# Editing a minibinder against a helix-turn-helix protein

The target is a helix-turn-helix type 11 domain-containing protein, or possibly one domain of it: MAEKLTKDTLAAITQEVVKIEAMKGKERKRERRSWKLRNTTLLLKKYQMLREHCEGVIPKLTEYENSIFDPEELNLESLMKYKARTKEMLDYFDLMFSSYCQYCHNQGPMAERRFNIIRQLYVFENSNENKSKNDLAAFYNIDSRTVDRDIKKASEELSIFLFGIDSLDDLSHVLFLS

The starting binder has 68 residues: MTKKEEAILFYAMILFFLYSLSGDEEKGKKAEKRLKKIAKKLKRRHRRRGGDDDDDELDEILDILDDD

This is the structural model for those sequences.
Amino acid sequence: MAEKLTKDTLAAITQEVVKIEAMKGKERKRERRSWKLRNTTLLLKKYQMLREHCEGVIPKLTEYENSIFDPEELNLESLMKYKARTKEMLDYFDLMFSSYCQYCHNQGPMAERRFNIIRQLYVFENSNENKSKNDLAAFYNIDSRTVDRDIKKASEELSIFLFGIDSLDDLSHVLFLS
Amino acid sequence: MTKKEEAILFYAMILFFLYSLSGDEEKGKKAEKRLKKIAKKLKRRHRRRGGDDDDDELDEILDILDDD
Repeated sequence: MAEKLTKDTLAAITQEVVKIEAMKGKERKRERRSWKLRNTTLLLKKYQMLREHCEGVIPKLTEYENSIFDPEELNLESLMKYKARTKEMLDYFDLMFSSYCQYCHNQGPMAERRFNIIRQLYVFENSNENKSKNDLAAFYNIDSRTVDRDIKKASEELSIFLFGIDSLDDLSHVLFLS
Repeated sequence: MTKKEEAILFYAMILFFLYSLSGDEEKGKKAEKRLKKIAKKLKRRHRRRGGDDDDDELDEILDILDDD
């Protein structure tokens, strides 16, 4: 008589495979969230620099070492495309930042404080009027660790507005890719 | 940093942002790795020159990219 796996043994194996795949999915989601947060944090800190360079400062890349960039990234057509795309990206950022502002206003004073901290640090329209972390700590009567915590929380929430919600779970990556 | 080094760093950041926000996660992650390599290379060059004025900017970028 050929030896067969029991129904119970097959069910246990199947459950363990499903559990392993769910853990891999959670790890990938965590890594993607961390990557989005790093992107958002850097974009905030470089927002003013990017606004200043929208006017075509970039075109002097033709003599750079090709090992740093792919050749398709350095041709003239691509450089002109990326300049135009940078402006589109900043317009998109401004729209999402305004949406985040409204969200924070609706959430209450603590969220409003977090929003105003990142706005005044990084996004204020006049860079001469940008405040320091010490200025903001004094203004809100909070310590510098609280300012840093507010910056991190606000950056995390803003990254959701910029990149969408991970609550679109298993299907989000497939359904919204172009 | 020299003018050339500043342009290289700036362009690497632009590609990181554009690929990432356009939904090209593979190219975005590749661009992030490239940006990190550039920042480390530039930091090493400036340490050899004895200049420390650029270390704060490069350290900030590396801290963000290594933060998890």

The site is mostly helical. The binder's first helix lies against target residues including L42, M49, Y82, M89 and the loop residue F69. Its second helix reaches target W35, I68 and E73, and its third meets target K45 and K46.

Every structure and outcome here is a model's prediction, and no binding has been measured. Each design is compared with the parent sequence, the best one so far. Edited positions always belong to the binder.

## Design 1

Q: What follows from K to S at position 3, L to Y at 15 and K to E at 29? K3 grazes target Y64, L15 rests on target F69 and Y82, and K29 lies against target W35.

A: The design ranks worse, and the model cannot place it reliably. Tyrosine may crowd its aromatic neighbours, but no edit can be blamed individually.

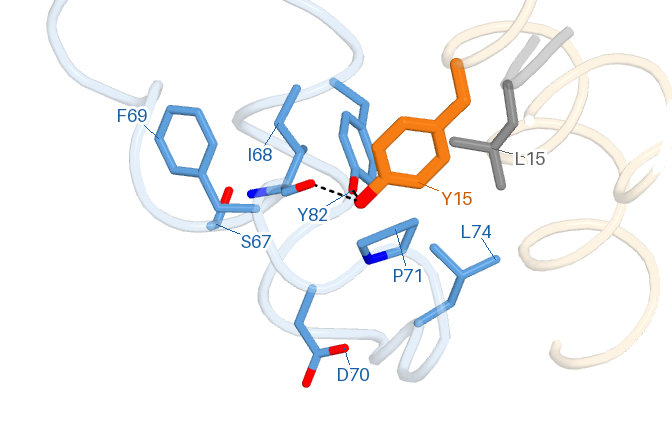
L to Y at 15 near target F69 and Y82, with the old side chain gray, the new one orange and target residues blue. Only one of the repeated predictions is pictured each time, with dashes for its possible hydrogen bonds; some don't hold up in repeat predictions, and the text doesn't count them.

## Design 2

Q: Binder I64 sits against target R38, T41, L42 and K45. What does I to L at position 64 do?

A: It scores far below the parent sequence, with no dependable docked structure. The side chains are equal in size but branch differently, so shape probably matters here.

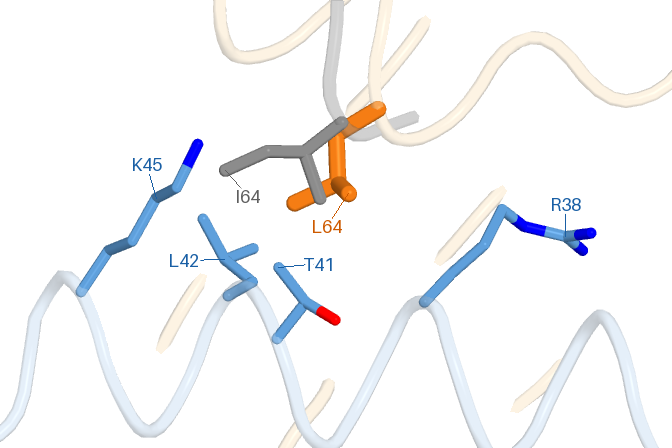
I to L at 64 beside target R38, T41, L42 and K45.

## Design 3

Q: How do F to M at position 17, K to A at 30 and E to D at 32 fare? F17 touches target L42, L43, L50 and M89, while K30 has no consistent partner. E32 hydrogen-bonds to target W35 and forms a salt bridge with R38.

A: The design ranks far worse, and its placement is uncertain. Losing the ring in a hydrophobic patch or shortening the acid's reach could each contribute.

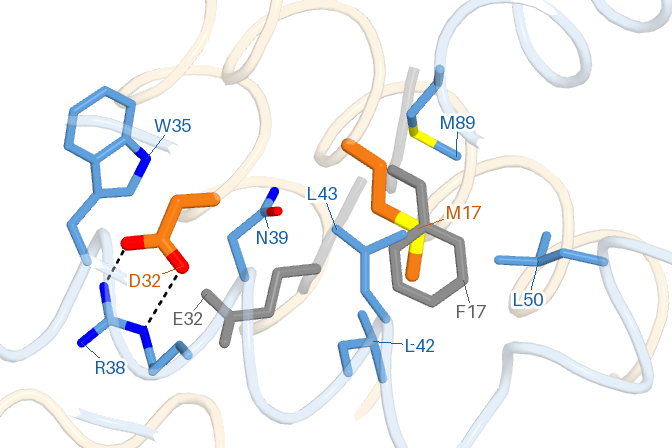
F to M at 17 and E to D at 32, with target W35, R38, L42 and M89.

## Design 4

Q: Binder L21 contacts target M89 and F163. What comes of L to W at position 21?

A: The modelled interface improves, and this becomes the parent sequence. W21 keeps both partners, adds target L43, Y92, L162 and L168, and hydrogen-bonds to N39 and, backbone to backbone, to L168. The larger ring probably fills space that leucine leaves open, outweighing the loss of binder Y11's contacts with target E73.

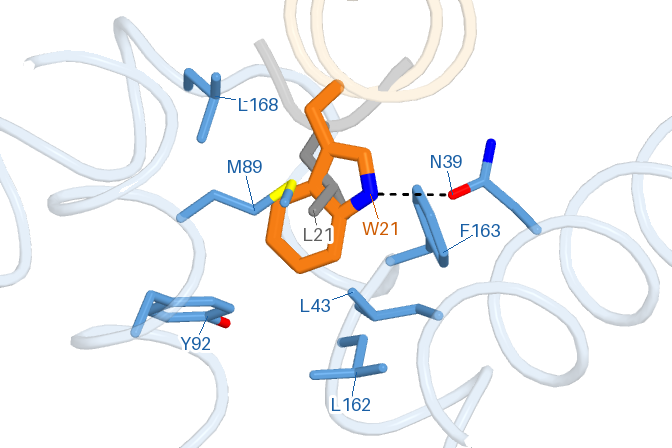
L to W at 21 among target N39, L43, M89, Y92 and F163.

## Design 5

Q: Binder L15 now lies against target F69, E73 and Y82. How does L to E at position 15 compare?

A: It scores far below the parent sequence. E15 touches target L74 and Y82 but leaves F69, and binder Y19 loses its hydrogen bond to target E73. A negative charge likely fits poorly among aromatic rings and beside another acid.

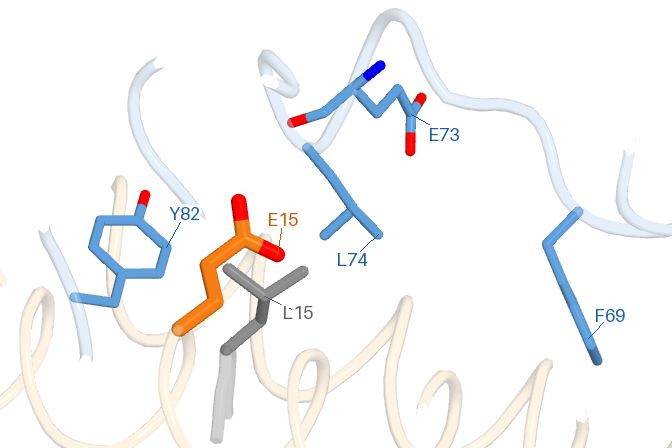
L to E at 15 with target F69, E73, L74 and Y82.

## Design 6

Q: Binder I38 leans on target I68. What is the effect of I to V at position 38?

A: The edit is predicted to be harmless, but offers no clear gain and is not kept. The shorter valine only brushes target I68, suggesting that this contact contributes little.

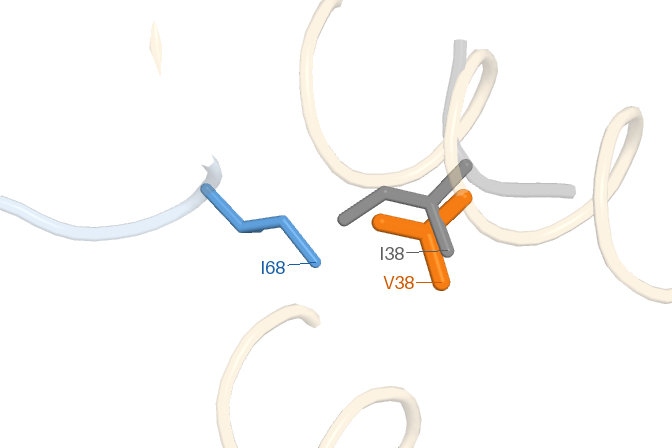
I to V at 38 next to target I68.

## Design 7

Q: Binder F10 rests on target M49 and H53. What happens with F to Y at position 10?

A: The design ranks about level, so the parent sequence stays. Y10 retains both contacts, reaches target P59 and hydrogen-bonds to H53. The new bond may merely repay the cost of taking the hydroxyl out of water.

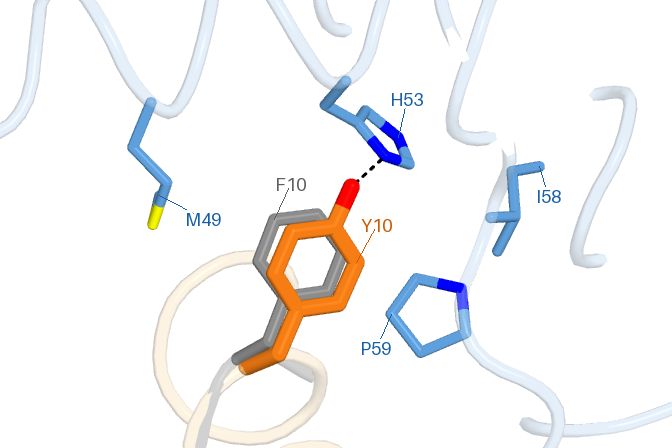
F to Y at 10 with target M49, H53 and P59.

## Design 8

Q: What results from K to V at position 4, W to F at 21 and S to A at 22? K4 touches target Y64, W21 bonds to target N39 and L168 and lies against M89 and its neighbours, and S22 skims target residues 166 to 168.

A: The modelled interface deteriorates sharply. V4 keeps its contact, while A22 has no steady one. F21 holds target L43, M89, Y92 and F163 but loses L162, L168 and the hydrogen bonds. Those losses may matter, though the edits' effects cannot be separated.

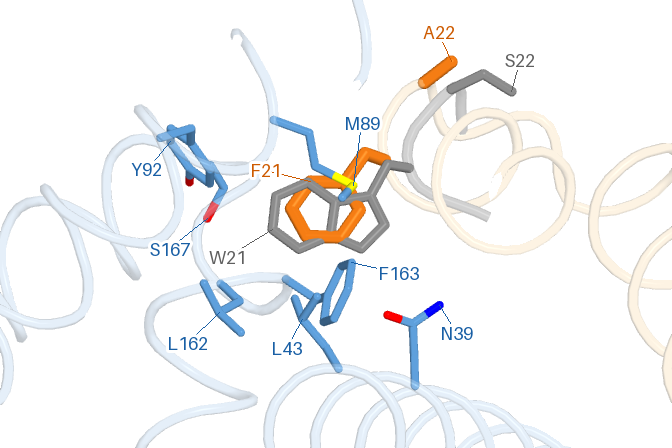
W to F at 21 and S to A at 22, near target N39, M89, Y92 and F163.

## Design 9

Q: Where do A to L at position 7, I to M at 8 and R to K at 34 lead? A7 grazes target L61, while I8 and R34 both touch target I68 and F69. R34 also bonds to the I68 backbone and pairs with target E73.

A: The design ranks worse. L7 settles against target P59 and L61, but M8 loses I68. K34 keeps the salt bridge while giving up F69 and the backbone bond. A looser hold on that target loop is one possible cause.

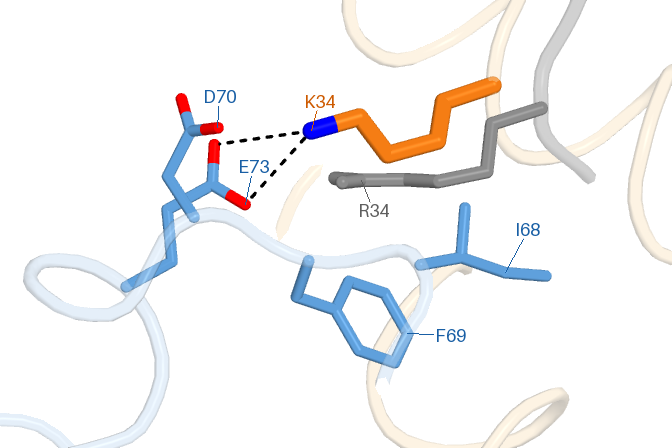
R to K at 34 beside target I68, F69 and E73.

## Design 10

Q: Binder S20 touches target W35 and hydrogen-bonds to N39. What does S to G at position 20 bring?

A: The edit is predicted to be helpful and is carried forward. G20 makes only faint contact. Binder W21 trades target N39, L162 and F163 for R85 and E88, and binder F17 gains target K46. Removing the side chain may let the helix settle differently, despite the lost hydrogen bonds.

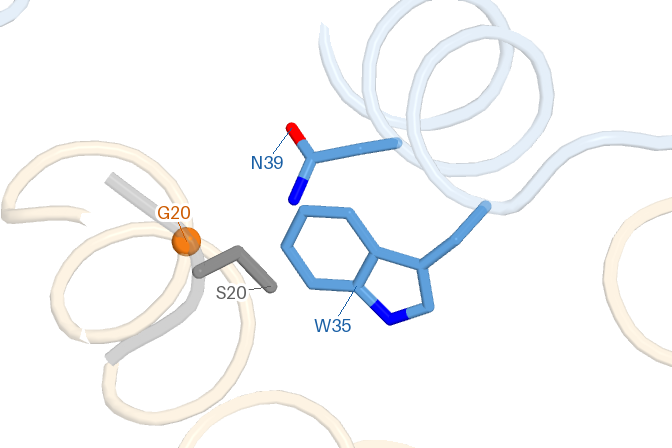
S to G at 20 with target W35 and N39.

## Design 11

Q: Binder I64 still meets target R38, T41, L42 and K45. How does I to L at position 64 fare in the current parent sequence?

A: It ranks worse. This time there is a structure to read: L64 keeps target T41 and L42 but loses R38 and K45. Isoleucine's branching seems better suited to reaching across this surface.

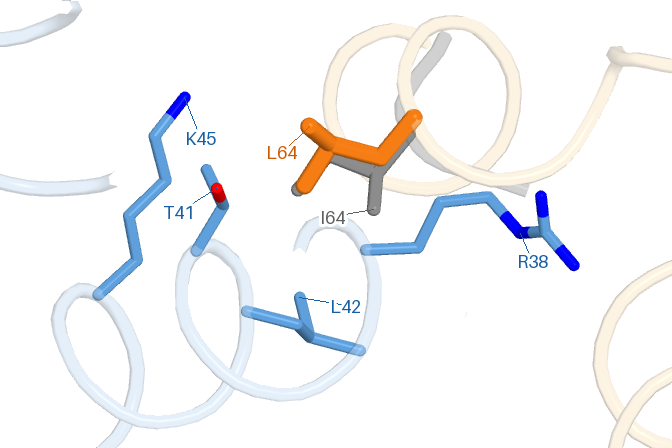
I to L at 64 with target R38, T41, L42 and K45.

## Design 12

Q: What about F to L at position 16, S to A at 22 and I to V at 38? F16 lies on target W35, N39 and L42, S22 brushes target R85, and I38 touches target I68.

A: The design scores far below the parent sequence. L16 and V38 hardly reach their partners, A22 has none, and binder E32 loses its bond to target W35. Since V38 alone is neutral in design 6, the missing ring at 16 is a plausible but unproven cause.

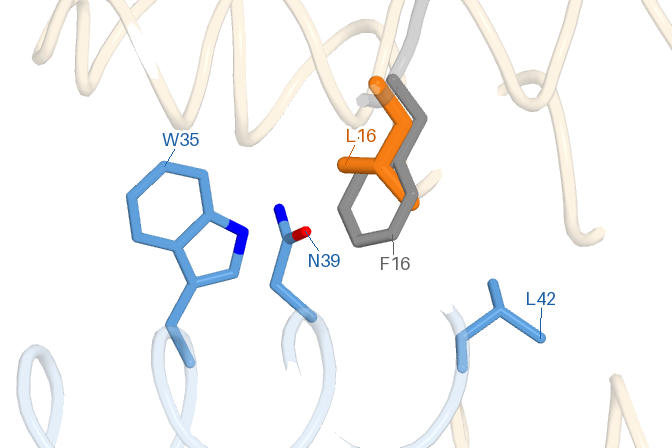
F to L at 16 near target W35, N39 and L42.

## Design 13

Q: What follows from W to F at position 21, S to A at 22 and D to A at 67? W21 contacts target R85, E88, M89 and Y92, while S22 grazes target R85 and D67 grazes target R38.

A: The design ranks better and becomes the parent sequence, with all three edits. F21 keeps target E88, M89 and Y92, A22 has no steady partner, and A67's backbone hydrogen-bonds to target R38.

The edits at 21 and 22 also appear in design 8, so context evidently matters. Here tryptophan's bond to target N39 is already gone, perhaps making phenylalanine an easier substitute. The accompanying edit also differs, and none earns sole credit.

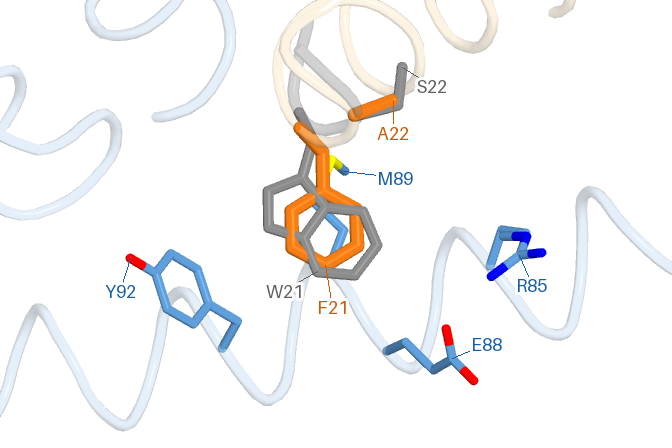
W to F at 21 and S to A at 22, with target R85, E88, M89 and Y92.

## Design 14

Q: Binder R34 lies on target I68 and F69 and forms a salt bridge with E73. What does R to L at position 34 do?

A: The edit is predicted to be very harmful. L34 retains only target F69, and binder A12 and L15 both lose that ring. Arginine's length and charge probably help hold this region together.

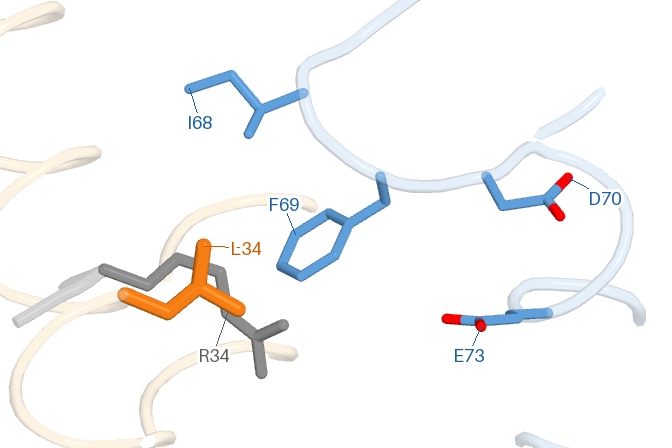
R to L at 34 beside target I68, F69 and E73.

## Design 15

Q: Binder L15 touches target F69, E73 and Y82. How does L to P at position 15 compare?

A: The modelled interface deteriorates. P15 just skims target Y82. Proline lacks leucine's reach and cannot donate a backbone hydrogen bond, so it may also distort the helix.

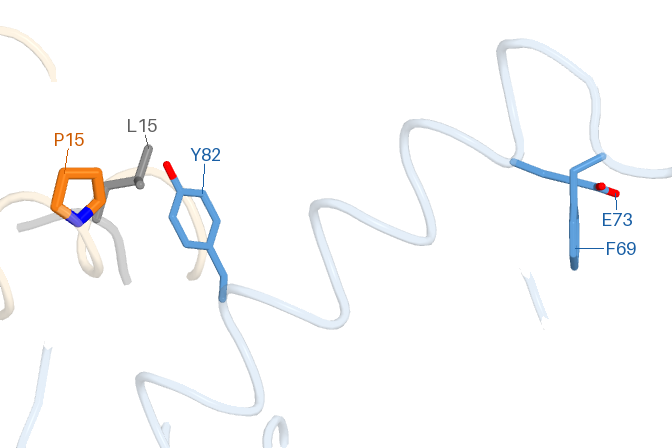
L to P at 15 with target F69, E73 and Y82.

## Design 16

Q: Binder F21 rests on target E88, M89 and Y92. What comes of F to M at position 21?

A: It scores below the parent sequence. M21 exchanges target E88 for L162, and binder Y11 loses target I58 and P59. A rigid ring may seat the helix better than a flexible chain.

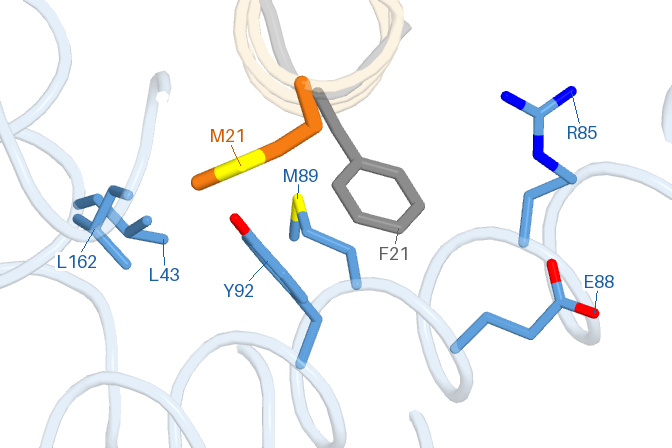
F to M at 21 near target E88, M89, Y92 and L162.

## Design 17

Q: What results from L to K at position 15, F to Q at 17 and Y to K at 19? L15 meets target F69, E73 and Y82, F17 meets target L42, L43, K46, L50 and M89, and Y19 hydrogen-bonds to target E73.

A: The design ranks far worse, with no trustworthy placement. Polar side chains at 15 and 17 probably undermine the hydrophobic face, though no edit is isolated.

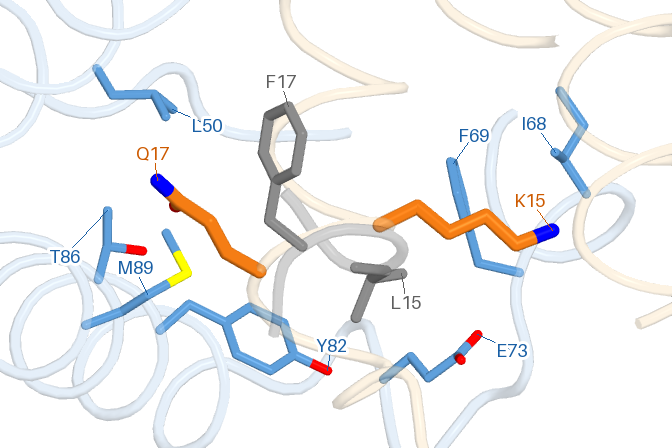
F to Q at 17 and L to K at 15, laid onto the earlier design's pose near target L50, F69, Y82 and M89.

## What this target wants

Design 13 is the best overall, ranking far better than the start with a confidently predicted interface. It carries G20, F21, A22 and A67: MTKKEEAILFYAMILFFLYGFAGDEEKGKKAEKRLKKIAKKLKRRHRRRGGDDDDDELDEILDILDAD

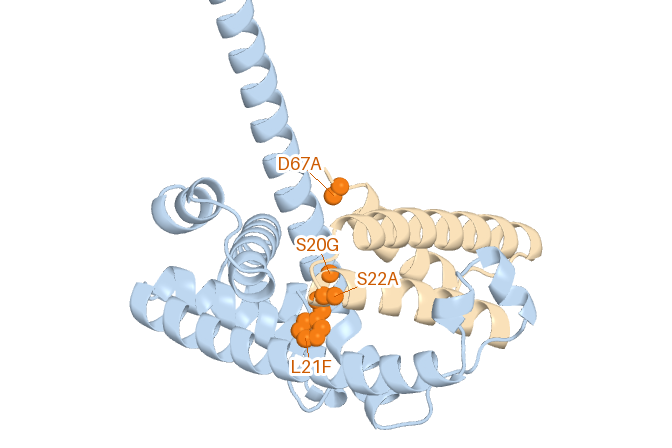
The final complex, with the target pale blue, the binder pale orange and side chains that differ from the start as orange spheres.

The predictions favor a hydrophobic face on the binder's first helix: leucine at 15 against target F69 and Y82, and an aromatic ring at 21 against target M89 and Y92. Glycine is preferred to serine at 20. Phenylalanines at 16 and 17 look worth keeping, though they change only alongside other edits. Binder Y11 and L18 also contact the target extensively but are untested.

Around that face, the predictions favor arginine at 34, paired with target E73, and isoleucine at 64, against target R38, T41, L42 and K45. Binder E25, E32, E57 and E60 form salt bridges with basic target residues. Tyrosine at 10 and valine at 38 are tolerated.

The modelled results argue against an acid or proline at 15, methionine at 21, leucine at 34 or 64, and making the central hydrophobic face polar.